# Minibinder variants against a DUF1890 family protein

The target was a DUF1890 family protein from Methanomicrobiaceae.

Target sequence: MSEKNIIQKKPDSALLLLGCPQVPIQTSAALYLSGMLRRNNVDVTIAGTKSARALVEMADIDAQYTGKLQDIDRIIDHMSDGDFDADVSFVFVHNEAGVAYAATVQAISSGNVIAVVFGSETQARTSELDEIGCPAVTAQGSHNPLPLKRKIDGVLSWDA

Starting binder sequence: GLLAIAREIQEILAAGAPLDRAVVLLAILIKGVFENFREDPEAKRLGRRAPRVSRMVDEGDPEARREMARAVKDIAEFLREMIRLGKYNR

This is the structural model for those sequences.
Amino acid sequence: MSEKNIIQKKPDSALLLLGCPQVPIQTSAALYLSGMLRRNNVDVTIAGTKSARALVEMADIDAQYTGKLQDIDRIIDHMSDGDFDADVSFVFVHNEAGVAYAATVQAISSGNVIAVVFGSETQARTSELDEIGCPAVTAQGSHNPLPLKRKIDGVLSWDA
Amino acid sequence: GLLAIAREIQEILAAGAPLDRAVVLLAILIKGVFENFREDPEAKRLGRRAPRVSRMVDEGDPEARREMARAVKDIAEFLREMIRLGKYNR
Repeated sequence: MSEKNIIQKKPDSALLLLGCPQVPIQTSAALYLSGMLRRNNVDVTIAGTKSARALVEMADIDAQYTGKLQDIDRIIDHMSDGDFDADVSFVFVHNEAGVAYAATVQAISSGNVIAVVFGSETQARTSELDEIGCPAVTAQGSHNPLPLKRKIDGVLSWDA
Repeated sequence: GLLAIAREIQEILAAGAPLDRAVVLLAILIKGVFENFREDPEAKRLGRRAPRVSRMVDEGDPEARREMARAVKDIAEFLREMIRLGKYNR
């Protein structure tokens, strides 16, 4: 387990990148991570597909847990143009498209990129992420958020 | 190298095969293009395509195969030009 070594110092900014919300725990895990980061004074941007953003907005009516919300393809365009970056990017991965987004962000961001792997096919996704050299935290499961929460907590244990 | 990865994707597309592996290969290809050509404006433009194509595959978009074919063709052409210019070794 190498979660504690993935982020060694508190970032000033973070991007959470959400694919289609086909796996139920994505939204809750994203809100948890965003909320914890914001409690630590990290400037958070959430970028997601239209459906992922809709679920985040519905779950967080007063924007208590989320920072800025943007479209997943628009944020990629901004990052590629040099108009946006983050100290750390958390790419949520439950399928092959998630791996592709992780590879792209890893290539265009100057910050750290961490894949947050969940769902039912986590071994395959982790192997693919290893091939592209992308650090990952992995918890198998589609409905029980606690294993993923514990992995996220490990990533958030940076040196003060 | 990278051109071989592009050709493998093209073979998957020509065979009409499922795109699961093609998406992963596209991710590897684009990462390699960025790593070898960080400051090249065309490499940056090509990078914008890959994640959108990958999402089209995930969403079952009927145009996903055609868009992947276009993206990979453009990347292969870019790589061949870089080889011709001596900026990349196969």

All structures and binding effects described here were predicted by computation, and none was measured.

## 1. R48Y

R48Y, in binder helix 3, left predicted binding about level with the starting design, which remained the reference. The arginine had formed a salt bridge with target D81, whereas the tyrosine rested against target S80. The new packing may have offset the lost charge pair, although several contacts shifted elsewhere too.

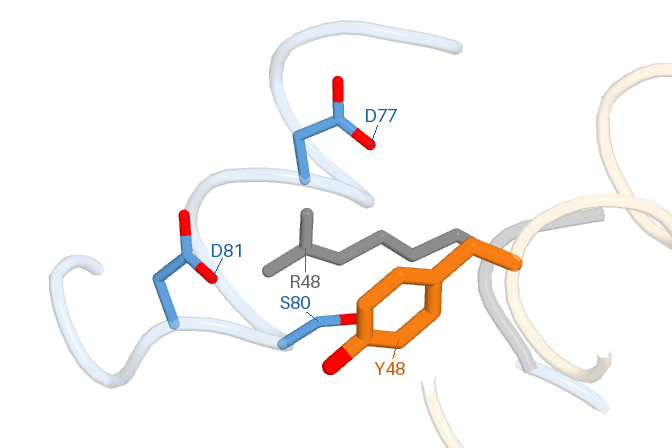
R48Y beside target D77, S80 and D81, with the old side chain in gray, the new one in orange and target residues in blue. Throughout, dashed lines are the polar contacts of just the one model drawn; the discussion ignores those that don't recur across predictions.

## 2. R55L

The helix 3 change R55L made no appreciable difference to predicted binding and was not kept. Leucine preserved the arginine's contact with target T49 but gave up its salt bridge to target D73. That bridge therefore seemed dispensable, perhaps because binder R52 also paired with the same aspartate.

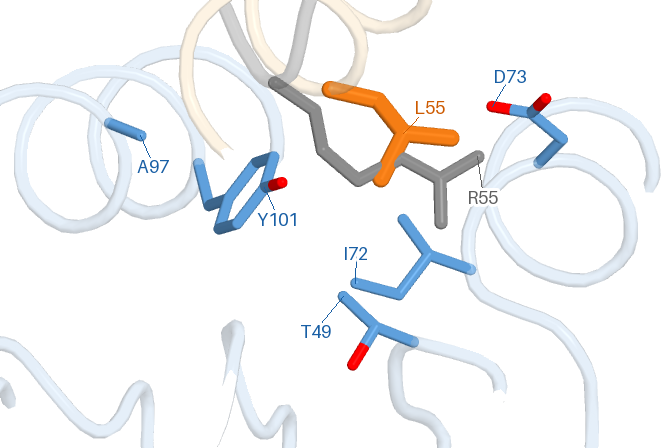
R55L with target T49, I72, D73, A97 and Y101.

## 3. R48K

R48K produced a large predicted gain, and this variant became the reference. Lysine kept the salt bridge from helix 3 to target D81 and also lay against target D77 and S80. Elsewhere, binder K31 exchanged packing against target I132 for target A103, among other shifts. Arginine had supplied the charge pair and tyrosine only packing, so lysine's advantage may have come from offering both at this acidic patch.

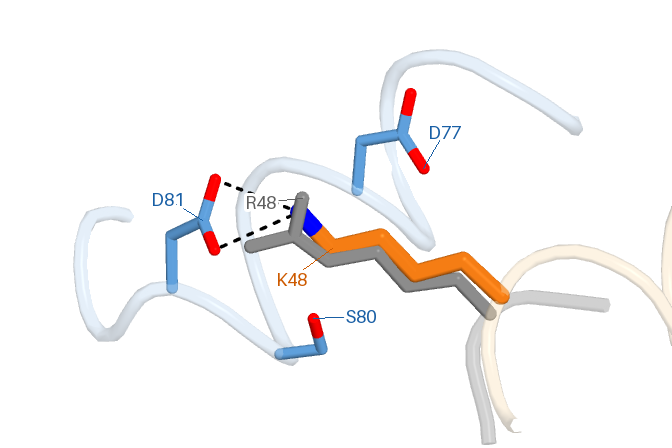
R48K with target D77, S80 and D81.

## 4. D58L

With D58L in helix 3, the binder was predicted to bind far more weakly than the reference, and the change was dropped. In the reference, D58 hydrogen-bonded to the backbone of target C20 and to target Q22 and N95, all in loops. Leucine touched target N95, E96 and A97 but made none of those bonds. A hydrocarbon side chain probably left the polar groups of these loops without a suitable partner.

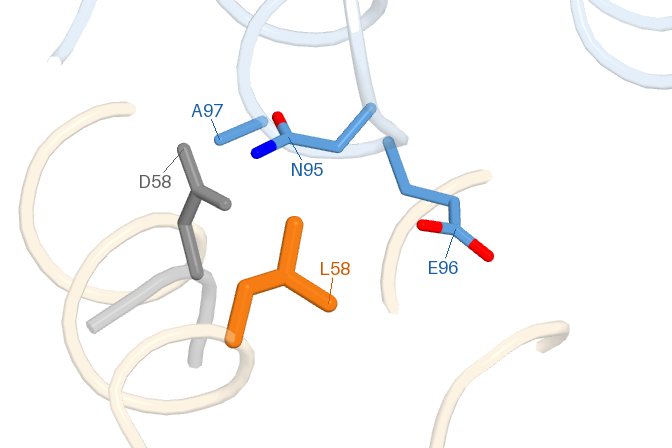
D58L with target N95, E96 and A97, the old binder laid onto the new pose.

## 5. E59M

A predicted loss followed E59M, at the next position in helix 3, so the glutamate stayed. Both side chains sat against target C20, and no other contact changed. The contacts did not explain the result, although the glutamate's charge or polarity may have suited this site.

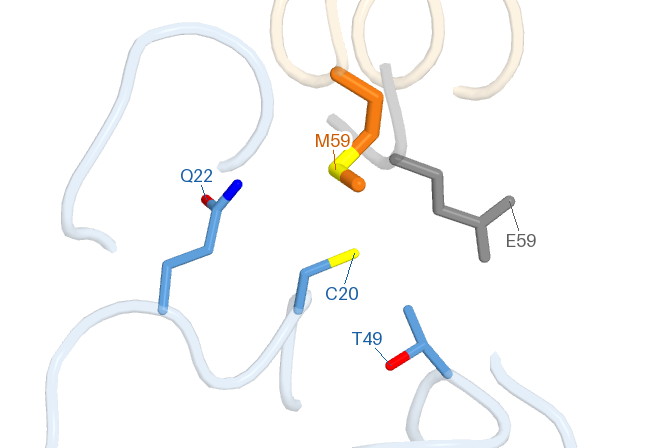
E59M near target C20, Q22 and T49.

## 6. D58Q

The D58Q variant was predicted to bind more weakly and was set aside. Glutamine touched target N95 and A97 and hydrogen-bonded to target E96, but the aspartate's bonds to target C20, Q22 and N95 were gone. Together with the larger loss for leucine, this suggested that polarity alone was not enough, and that the loops favored the short reach or charge of aspartate.

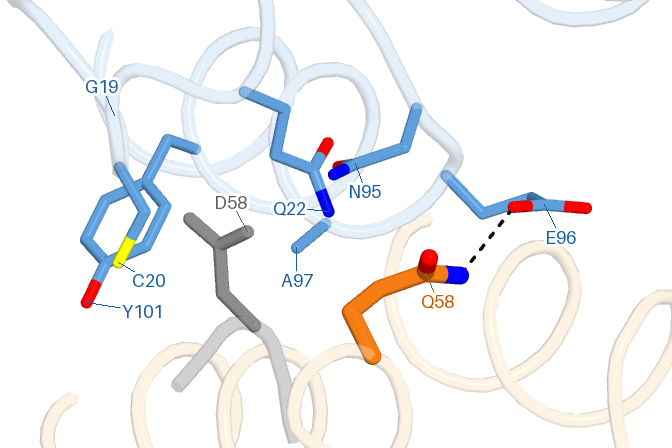
D58Q among target G19, C20, Q22, N95, E96, A97 and Y101.

## 7. F34L

F34L, in binder helix 2, gave a predicted gain and joined R48K in the reference. Phenylalanine had contacted target A107 and I108, while leucine reached only A107. At the same time, binder I28 came into contact with target I132. The smaller hydrophobic side chain may have let helix 2 settle better against the target, even though it touched less of the surface itself.

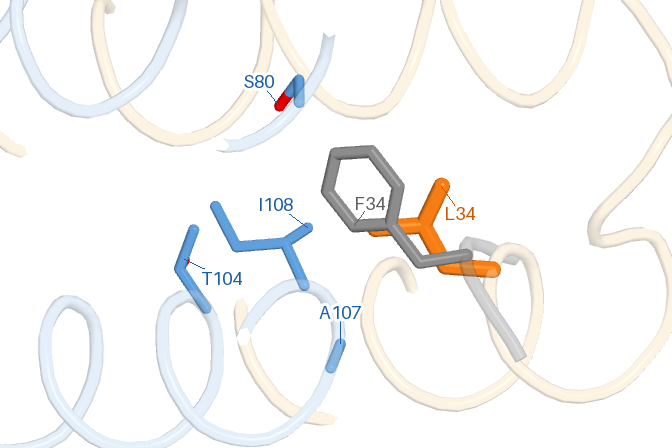
F34L with target S80, T104, A107 and I108.

## 8. A27G

Adding A27G in helix 2 gave a binder predicted to bind much more tightly, and the reference now carried A27G/F34L/R48K. The alanine had pressed against target A100, whereas glycine only grazed target A100 and A103.

Nearby, binder V23 gained contact with target A97, binder V24 met target V99, and binder K31 formed a hydrogen bond to target Q106. A plausible reading is that the alanine's methyl group had acted as a spacer, and that removing it let the helices fit together more closely.

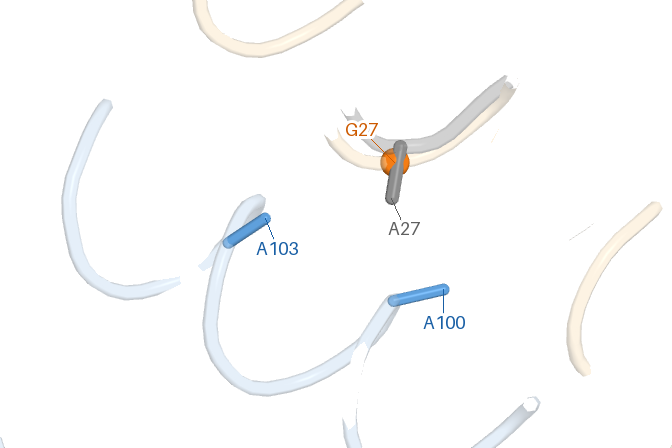
A27G opposite target A100 and A103.

## 9. D20I

D20I, in helix 2, led to a predicted loss and was not carried forward. The aspartate had touched target E96 despite their like charges, and isoleucine kept that contact without the repulsion. However, binder S54 and D58 both lost contact with target Y101, including the hydrogen bond from D58. These losses on helix 3 may have outweighed any local benefit.

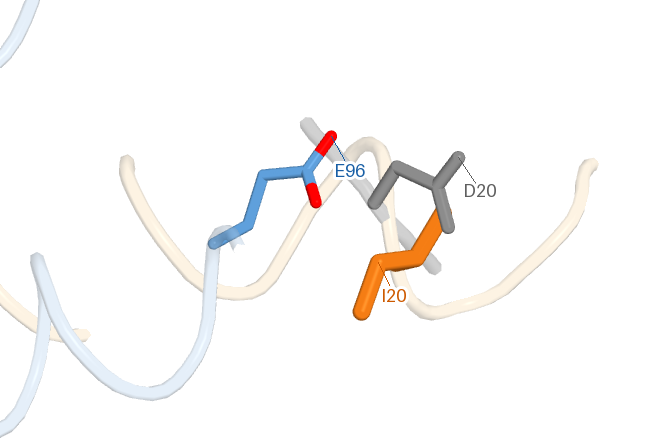
D20I beside target E96.

## 10. P51L

Predicted binding was essentially unchanged by P51L in helix 3, and the reference kept its proline. Leucine retained the contacts with target I76 and T104 and also reached target Y101. The site evidently had room for a larger nonpolar side chain in the model, but filling it brought no clear benefit.

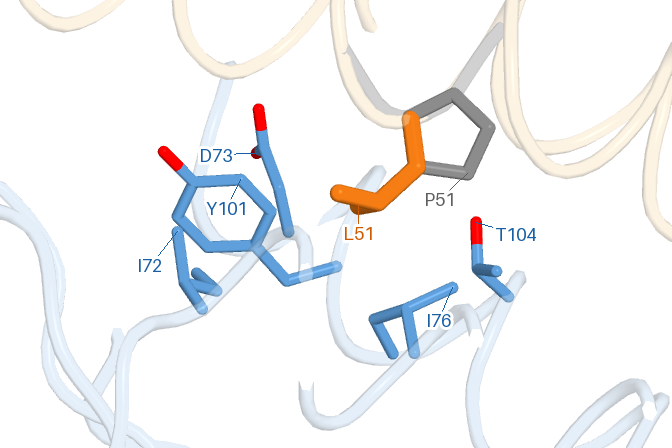
P51L with target I72, D73, I76, Y101 and T104.

## 11. E35Q

E35Q, in helix 2, was neutral in the predictions and was not adopted. The glutamate had only brushed target A107, and glutamine made no consistent contact with the target. The position probably lay too far toward the rim of the interface for its charge to matter.

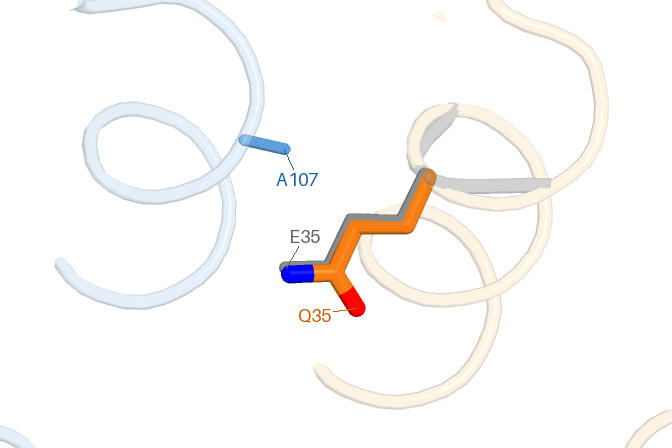
E35Q near target A107.

## 12. R52E

The charge reversal R52E in helix 3 brought neither a predicted gain nor a loss, leaving the reference as it was. Arginine had formed salt bridges with target D73 and D77. Glutamate still touched D73 but placed a negative charge near both aspartates. These contacts would suggest a penalty and did not account for the outcome. Exposure to water may have weakened both the attraction and the repulsion.

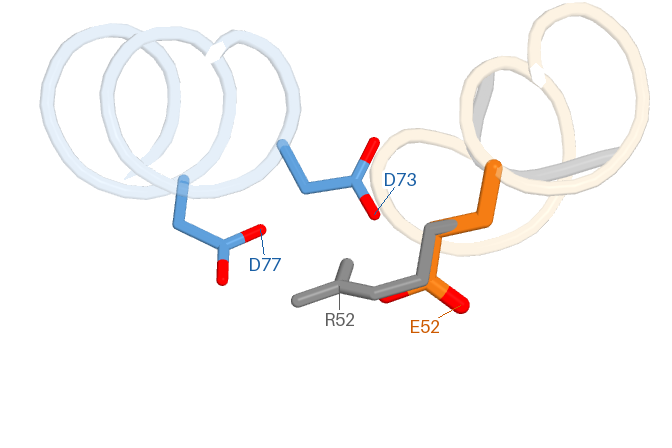
R52E facing target D73 and D77.

## 13. R38Y

With R38Y, in the loop after binder helix 2, predicted binding stayed about the same, and the arginine was retained. Its hydrogen bond to the backbone of target A107 disappeared, and tyrosine found no lasting contact to replace it. This peripheral bond appeared to contribute little.

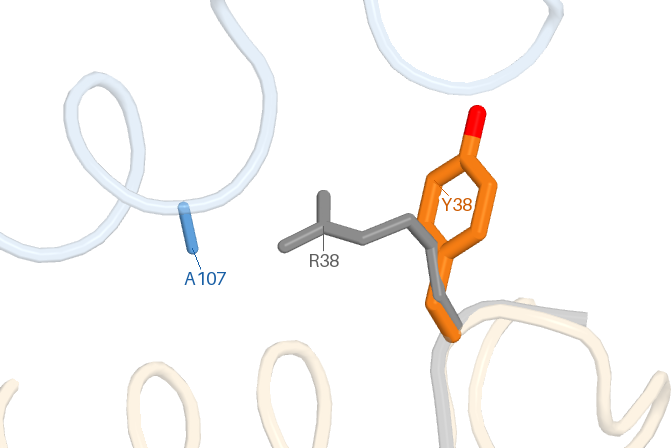
R38Y near target A107.

## 14. R55E

R55E, a charge reversal in helix 3, resulted in a predicted loss and was discarded. In the reference, the arginine lay against target I72 and D73 and formed a salt bridge with the latter. Glutamate instead touched target T49, with its charge close to target D71 and D73. Since leucine had removed the bridge without penalty in the starting design, repulsion was a likelier cause than the missing bridge.

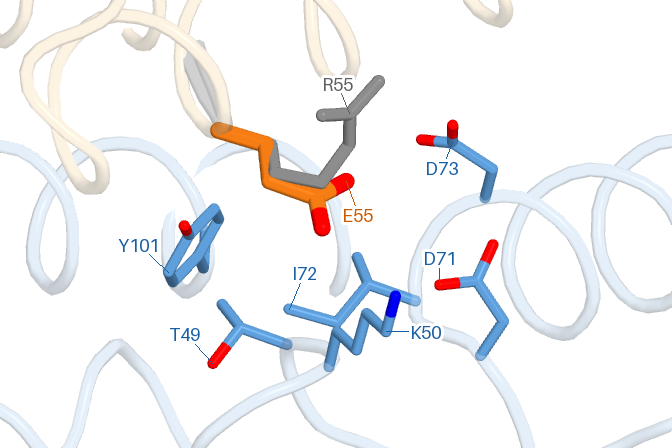
R55E with target T49, K50, D71, I72, D73 and Y101.

## 15. I28V

The helix 2 variant I28V was predicted to bind about as well as the reference and did not replace it. Isoleucine had rested against target I132, while the shorter valine made only glancing contact with target A103 and I132. The I28 contact had appeared along with F34L, but this result suggested that it was not the main source of that predicted gain.

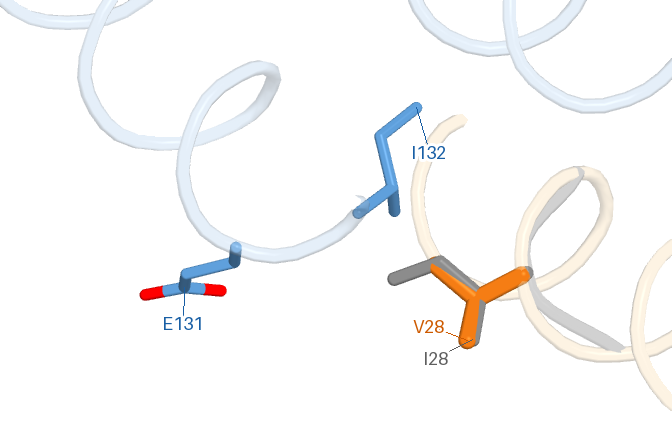
I28V beside target E131 and I132.

## 16. P51V

No clear shift in predicted binding came from P51V, so proline again stayed in helix 3. Valine contacted the same target residues, I76 and T104. Elsewhere, binder E35 gained contact with target A107 and binder R55 lost contact with target I72. With proline, leucine and valine faring alike, the site seemed to accept nonpolar side chains of several shapes.

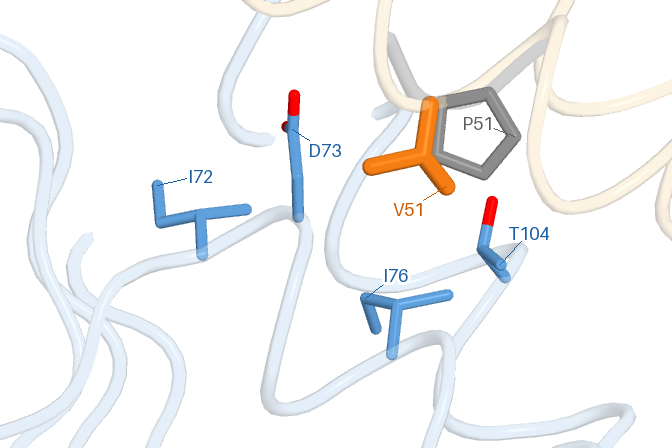
P51V with target I72, D73, I76 and T104.

## 17. E59F

A binder carrying E59F in helix 3 was predicted to bind more weakly, and the reference stood. Phenylalanine kept the contact with target C20, but neighboring binder D58 lost its hydrogen bond and packing with target Y101, and binder R55 no longer touched target I72. The ring may have disturbed its neighbors. Methionine had caused a predicted loss without such shifts, however, so removal of the carboxylate could have been the shared cause.

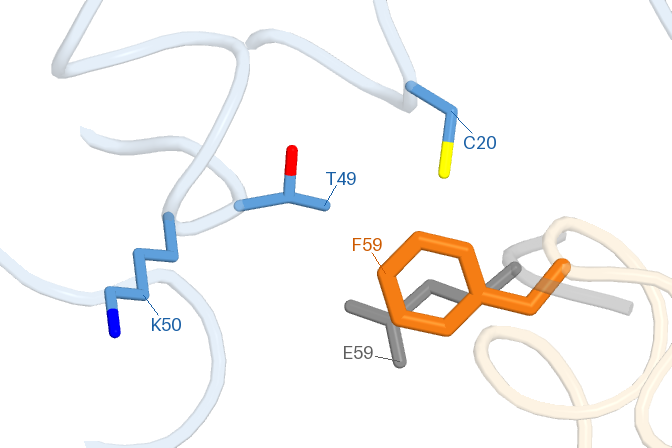
E59F near target C20, T49 and K50.

## 18. D20H

D20H, in helix 2, had little effect on predicted binding and was not kept. Histidine maintained the contact with target E96 and removed the pairing of like charges, without the losses at target Y101 seen with isoleucine. Neither replacement improved on aspartate, which suggested that the apparent repulsion cost little.

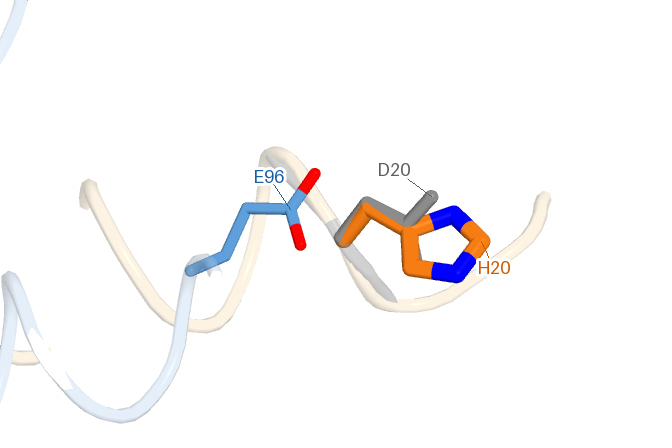
D20H beside target E96.

## Final design

The best design was A27G/F34L/R48K, the reference from variant 8 onward. It was predicted to bind far more tightly than the starting design, and its interface was modelled with confidence.

Final binder sequence: GLLAIAREIQEILAAGAPLDRAVVLLGILIKGVLENFREDPEAKRLGKRAPRVSRMVDEGDPEARREMARAVKDIAEFLREMIRLGKYNR

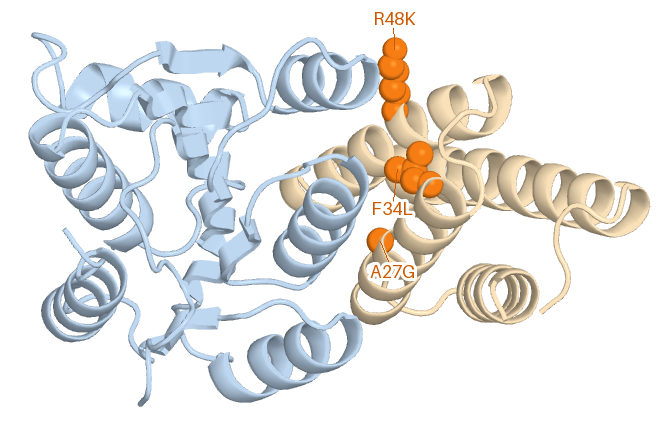
The whole final complex, with the target in pale blue, the binder in pale orange and the A27G/F34L/R48K changes as orange spheres.

## What the predictions favored for this target

On binder helix 3, the predictions favored aspartate at 58, which in the final model hydrogen-bonded to target C20, Q22, N95 and Y101. Lysine was preferred at binder position 48, where it combined a salt bridge to target D81 with packing against D77 and S80. Glutamate at binder position 59, beside target C20, did better than either hydrophobic replacement. Binder position 51 accepted proline, valine or leucine against target I76 and T104.

On binder helix 2, the predictions favored less bulk at two sites: glycine at 27, opposite target A100 and A103, and leucine at 34, against target A107. Binder V23, V24 and K31 supplied much of the surrounding contact but were never varied. The single changes tried at binder positions 28, 35, 38 and 52 made little predicted difference, even when they removed a hydrogen bond or salt bridges.

The predictions argued against replacing binder D58, even with polar glutamine. They also disfavored hydrophobic side chains at binder position 59, isoleucine at 20, and a negative charge at 55, where it would lie close to target D71 and D73.